Side-chain variants of a minibinder against a CopY family regulator

The target was a CopY family transcriptional regulator from Actinomycetes.

Target sequence: MTVDEDGVRDVPMTDAKDERRPAGELEASVMAVLWAAGAPRTPGQVQRSLGAELARTTVTTILTRLHDKGVVERSRQGRGYAYYPVQDAHGLTARRMHSELDRDTDRETVLARFVAQLSPQDERVLRDLLEPGER

Starting binder sequence: SDEGLTPNQKFVKEVLEDELDLLFYESEGNPERQKYVEELFDGLEKGDADKMYEALEKADLSKEDAEDLELLMYFFFEAPDADFEAYLDQ

This is the structural model for those sequences.
């Protein structure tokens, strides 16, 4: 064990042995588990909800990544963390908008119709946000 | 918060904390294993690789759990500027 992990050896084999899922799909599944739970969940609890086939390290990594992105919050539970979705009303609204877009197979038409209905003020805000260097 | 750690090290440390907590919980009823998981936590907090490797050997974890911890410890101690997330996503 020490030779395999502590040596000069490159070990890029993990993804070849695990069933690959697009990163966005797995993150969405984790978020669905957290929303359905209605209470903070540890990585072990999330892993059990998603199925035993997922590597433990994958679930903990996703939860840490989601926390770094500001999509979930966490509180201490023991010496680790329990995770729950960010409860910001604006973030929830934005997430719902994105969710509705994902449900329609013709994203381009939905976006065109949405843009056509924008007020001049909202159009200006959106254009400013999409410009390079806008915050 | 974590003085002197690279962004990769900070990320890996948080993953390690969750992994060790799960192992501590799963070791309920095994006070010897829990003792060495506690030493793993202490080594992580102090940045003491020798302590962590010694505790890992003594904790007698499953092969899978030991390999997972060794991978995380490698990215924390041996490859602090690498990108653990990119490695895992490959």
């Amino acid at each position: 064990m020490t030779v395999d992990e502590d040596g000069v050896r490159d070990v890029p084999m993990t993804d070849a042995k695990d069933e690959r899922r697009p990163a966005g799909e797995l993150e969405a599944s984790v978020m669905a588990v957290l929303w359905a739970a209605g209470a903070p969940r540890t990585p072990g609890q999330v892993q059990r909800s998603l199925g035993a086939e997922l590597a433990r390290t994958t679930v903990t990594t996703i939860l840490t990544r989601l926390h770094d992105k500001g999509v979930v919050e966490r509180s201490r539970q023991g010496r680790g963390y329990a995770y729950y979705p960010v409860q910001d009303a604006h973030g929830l609204t934005a997430r719902r908008m994105h969710s509705e877009l994902d449900r329609d197979t013709d994203r381009e038409t939905v976006l065109a119709r949405f843009v056509a209905q924008l007020s001049p003020q909202d159009e200006r805000v959106l254009r400013d946000l999409l410009e390079p260097g806008e915050r | 918060s974590d003085e002197g750690l690279t962004p990769n090290q900070k990320f890996v440390k948080e993953v390690l904390e969750d992994e060790l907590d799960l192992l501590f919980y799963e070791s309920e009823g095994n006070p010897e294993r829990q003792k060495y998981v506690e030493e793993l936590f202490d080594g992580l907090e102090k940045g003491d690789a020798d302590k962590m490797y010694e505790a890992l050997e003594k904790a007698d974890l499953s092969k899978e759990d030991a390999e997972d911890l060794e991978l995380l410890m490698y990215f924390f101690f041996e490859a602090p500027d690498a990108d653990f997330e990119a490695y895992l996503d490959q």

All structures and outcomes described here were computed from predicted models of the binding interface, and none was measured.

The first mutant carried L71I in binder helix 4, where the leucine had no lasting contact with the target. The edit was computed to be strongly unfavorable, and the starting design remained the incumbent, the best design so far. The mutant could not be placed reliably on the target. Contacts do not explain this, though a beta-branched side chain may have disturbed the binder's own packing.

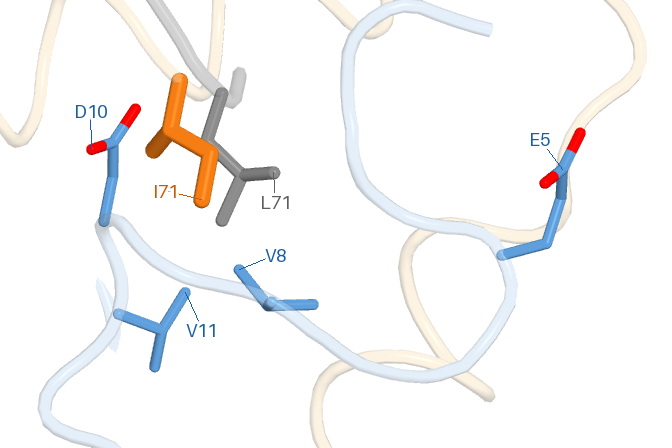
L71I is shown near target E5, V8, D10 and V11, with the old side chain gray, the new one orange and target residues blue. Here and below, any dashes link polar atoms that lie close in one sampled model; the text follows the consensus of the predictions, so the two can differ.

E26L replaced a helix 1 glutamate that formed a salt bridge with target R56. This was computed to be unfavorable and was dropped. The model gave no dependable binding arrangement, plausibly because leucine could not offset the arginine's positive charge.

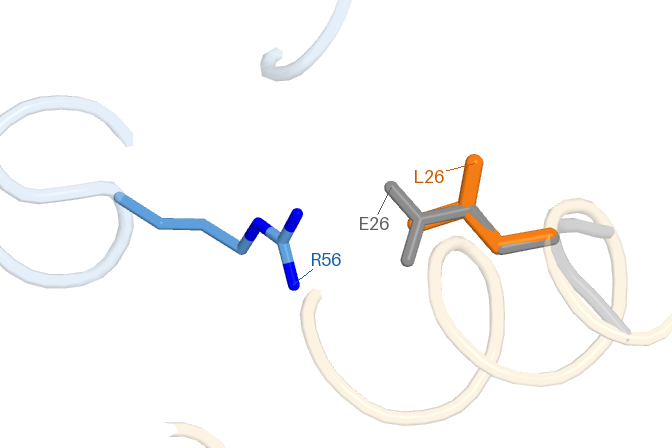
E26L is shown with target R56, overlaid on the incumbent's pose.

Binder V15, also in helix 1, rested against target T64 and was changed to serine. V15S came out as highly unfavorable in the computation, leaving the binder's placement uncertain. The small, polar serine probably could not supply valine's nonpolar contact with the threonine.

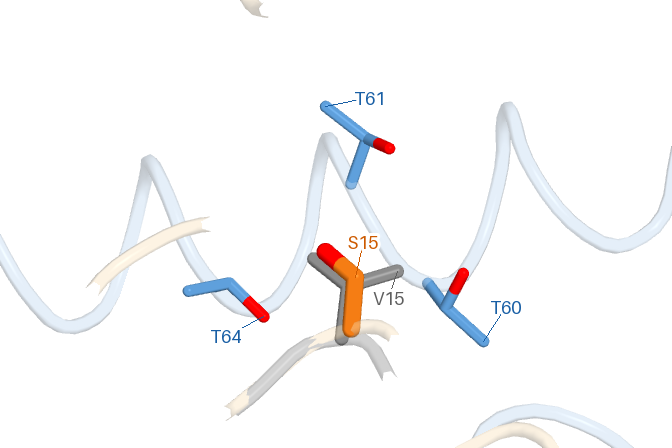
V15S is shown with target T60, T61 and T64, overlaid on the incumbent's pose.

D18A shortened a helix 1 aspartate that lay against target P43 and T60 and hydrogen-bonded to target Y83 and the backbone of Y81. The computed effect was unfavorable, and no trustworthy complex emerged. A likely cause was that alanine's methyl group cannot form hydrogen bonds.

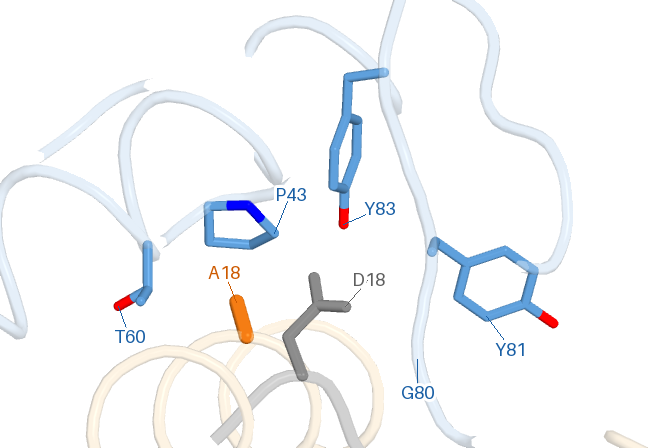
D18A is shown with target P43, T60, G80, Y81 and Y83.

At the binder's C-terminus, Q90Y replaced a glutamine that only grazed target R20. The edit was computed to be neutral and was not kept. The tyrosine found no steady partner, although binder E85 gained packing against target R65. This terminal side chain apparently contributed little.

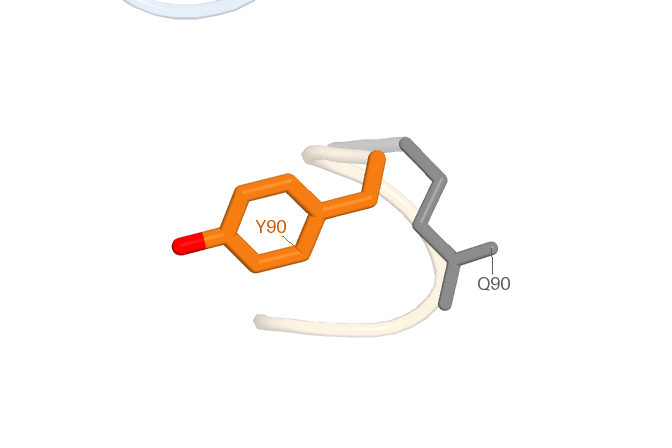
Q90Y is shown with the old binder overlaid on the new pose and no target residue close enough to draw.

The neighboring D89, in binder helix 5, formed a salt bridge with target R65 and, through its own backbone, a hydrogen bond to target R20. D89L was computed to be strongly favorable, and this mutant became the incumbent. The binder shifted its position, the leucine lightly brushed target T58, and binder E85 gained packing against target R65. So light a leucine contact hardly explains the gain. Removing one of the acids near R65 may have let the helix settle into a better fit.

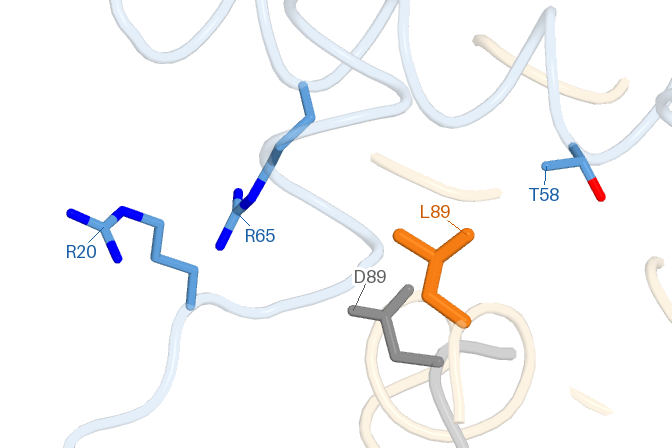
D89L is shown with target R20, T58 and R65.

With D89L in place, E14H altered a helix 1 glutamate that touched target T64 and paired with target R74, but sat near the like charge of target D68. The computed result was essentially unchanged, so glutamate stayed. Histidine hydrogen-bonded to R74 and leaned against both R74 and target Y81, while binder E19 gained a hydrogen bond to target T57. The new contacts and the relief of repulsion may have balanced the lost salt bridge.

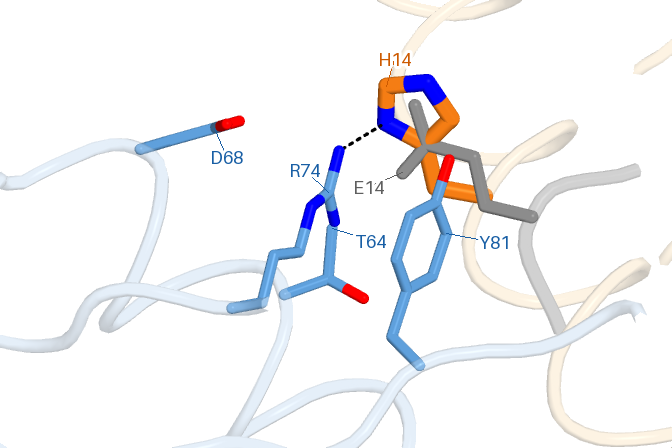
E14H is shown with target T64, D68, R74 and Y81.

L22K put lysine in place of a helix 1 leucine that nestled against target G44 and R56. Computed to be very unfavorable, the mutant had no well-defined position on the target. It probably suffered from both a poorer nonpolar fit and a positive charge beside the arginine.

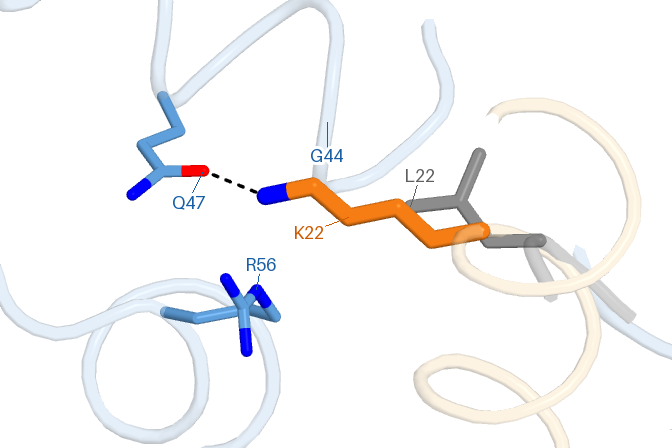
L22K is shown with target G44, Q47 and R56.

Binder D21 lay along G78, R79 and G80 of the target and hydrogen-bonded to the R79 backbone. The charge reversal D21R was computed to be markedly unfavorable, with no reliable bound structure. Aspartate can accept a hydrogen bond from a backbone amide, whereas arginine's side chain cannot, and target R79 may also have repelled it.

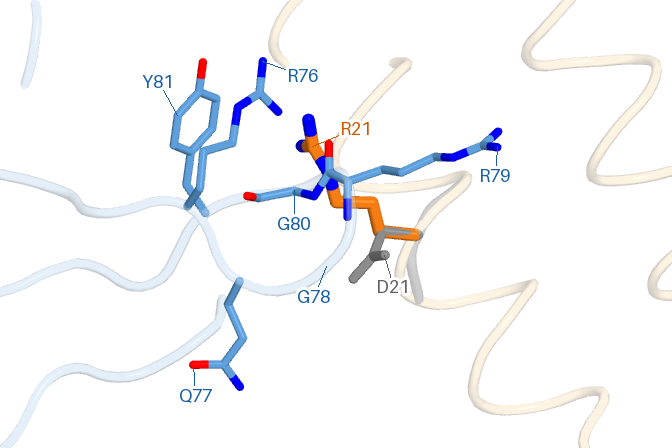
D21R is shown with target residues R76 through Y81, overlaid on the incumbent's pose.

In binder helix 2, E38P replaced a glutamate that formed a salt bridge with target R79. The computation found it strongly unfavorable and could not settle on a binding mode. Proline removes the charge and tends to break helices, so either effect could have been responsible.

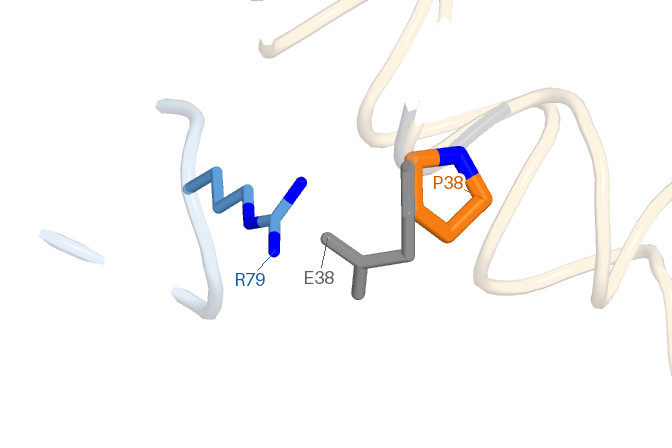
E38P is shown with target R79.

V15L enlarged the binder valine, which in the incumbent touched target T60 and T64. It was computed to be highly unfavorable, and the complex became uncertain. Taken with V15S, this suggested a closely fitted site that suited a compact nonpolar group and had little room for a longer one.

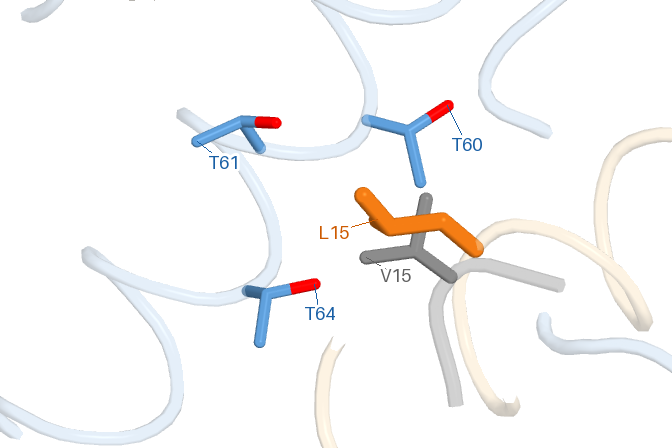
V15L is shown with target T60, T61 and T64.

D18S changed the binder aspartate that now contacted target P43, T60 and Y81 and still hydrogen-bonded to target Y83 and the Y81 backbone. The computed outcome was strongly unfavorable. Serine only just reached T60, and the salt bridge from binder E17 to target R76 disappeared. Although polar, serine was probably too short to reach the aspartate's partners.

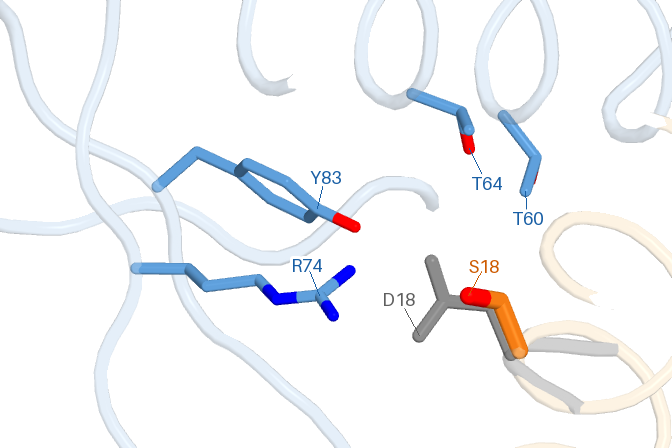
D18S is shown with target T60, T64, R74 and Y83, with the old binder overlaid on the new pose.

D18L exchanged the same hydrogen-bonding aspartate for a nonpolar residue of similar shape. This too was computed to be very unfavorable. Leucine lay against target T60 and Y81, but the binder moved. Binder V15 left target T60, binder E17 parted from target R76, and binder D21 lost its hydrogen bond to the target R79 backbone. Packing alone at position 18 seemed unable to hold helix 1 in register.

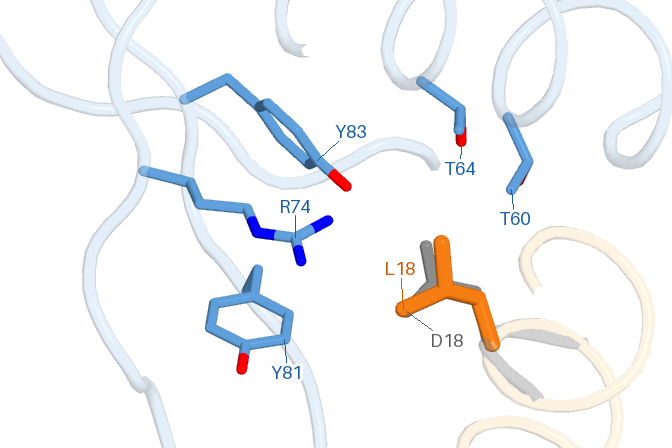
D18L is shown with target T60, T64, R74, Y81 and Y83, with the old binder overlaid on the new pose.

D18Q put a longer, neutral amide where that aspartate met target P43, T60, Y81 and Y83. The edit was computed to be favorable and joined D89L in the incumbent. Glutamine kept the hydrogen bond to the Y81 backbone and fitted against target P43, T60 and G80. The Y83 hydrogen bond and the bridge from binder E17 to target R76 were lost, so neither appeared essential. Across the substitutions tried here, adequate reach with a polar tip seemed to matter more than negative charge.

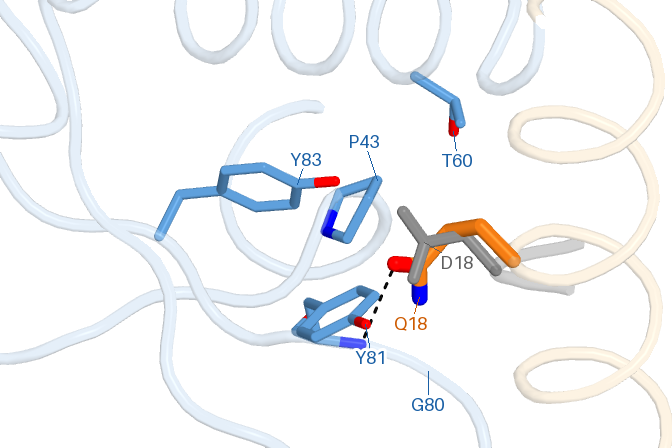
D18Q is shown with target P43, T60, G80, Y81 and Y83.

D60N neutralized an aspartate in a binder loop that had no persistent target contact. It made no appreciable computed difference and was not retained. Asparagine was equally unengaged, which probably explains the indifference.

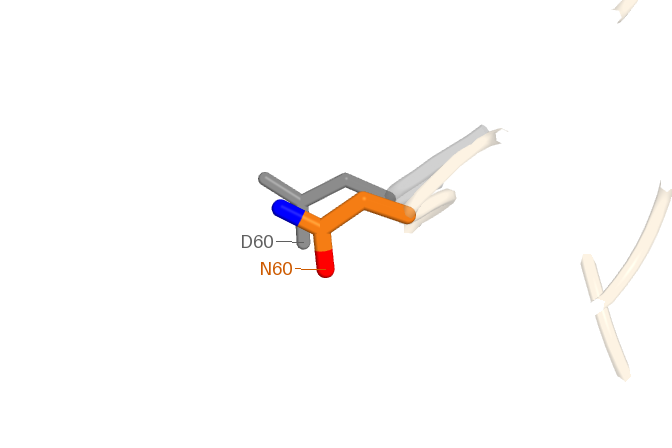
D60N is shown with no target residue close enough to draw.

Binder E19, in helix 1, formed a salt bridge with target R56 and a hydrogen bond to target T60. E19W was computed to be about neutral, leaving the incumbent in place. Tryptophan lay against target R56 and T57 and hydrogen-bonded to T57, and binder V15 gained contact with target T61. Binder Q18 gave up target P43, G80 and its bond to the Y81 backbone, instead packing against Y81 and hydrogen-bonding to target T64. One set of interactions had apparently been traded for another of similar worth.

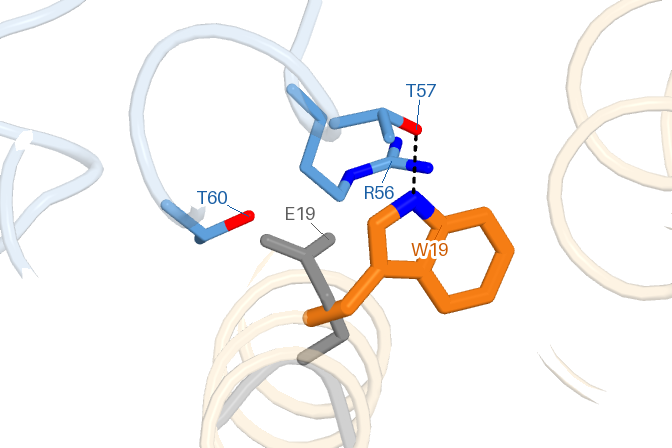
E19W is shown with target R56, T57 and T60.

L23I changed the branching of a helix 1 leucine that only skimmed target R56. Computed to be favorable, this mutant became the incumbent. Isoleucine's contact with R56 was just as marginal, but binder E19 gained packing against target T57. The benefit may have come from a small adjustment of the helix, as the isoleucine's own contacts do not account for it.

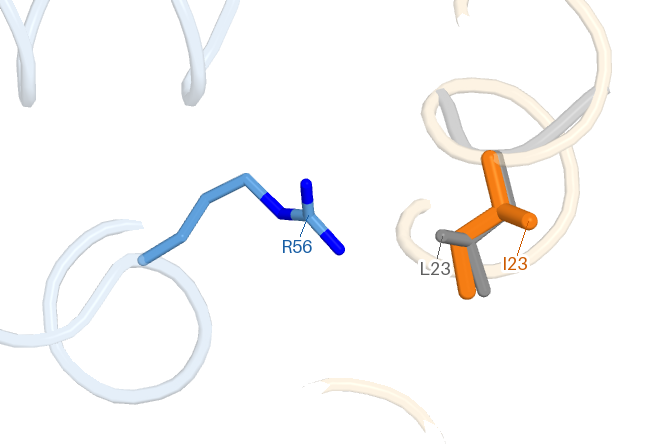
L23I is shown with target R56.

The best design overall carried D18Q, L23I and D89L, and it was computed to be far more favorable than the start, with a confidently predicted interface.

Final binder sequence: SDEGLTPNQKFVKEVLEQELDLIFYESEGNPERQKYVEELFDGLEKGDADKMYEALEKADLSKEDAEDLELLMYFFFEAPDADFEAYLLQ

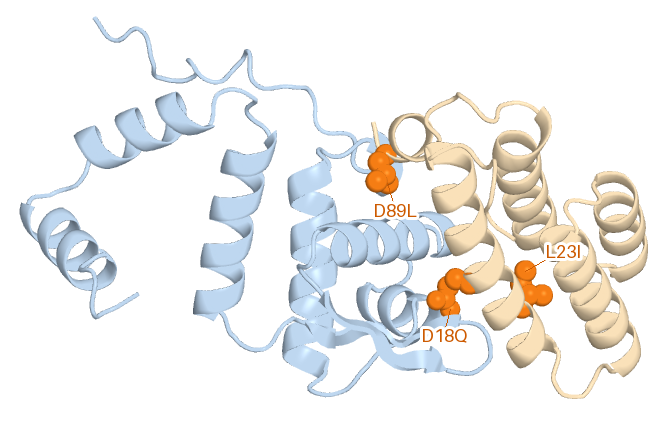
The final complex is shown with the target pale blue, the binder pale orange and the side chains changed by D18Q, L23I and D89L as orange spheres.

The predictions favored a binder whose first helix laid well-fitted nonpolar groups on the target: binder F11 against target T61, T64 and R65, a compact V15 against T60 and T64, and L22 against P43 and R56. Binder position 18 called for a polar side chain long enough to hydrogen-bond across the interface, with glutamine the best of those tried. Isoleucine was preferred to leucine at binder position 23, and leucine to aspartate at 89, where it ultimately rested against target I62.

Around these contacts, the favored design met the target's arginines with acids. Binder E19, E26 and D65 paired with target R56, binder D21 and E38 engaged target R79, and binder E14 and E85 paired with target R74 and R65, respectively. Positions 14 and 19 tolerated aromatic replacements that made contacts of their own, while the roles of binder F11, D65 and E85 rested on modelled contacts alone. The predictions argued against positive charge at binder positions 21 and 22, serine or leucine at 15, short or nonpolar residues at 18, leucine at 26, proline at 38, and even the conservative change to isoleucine at 71.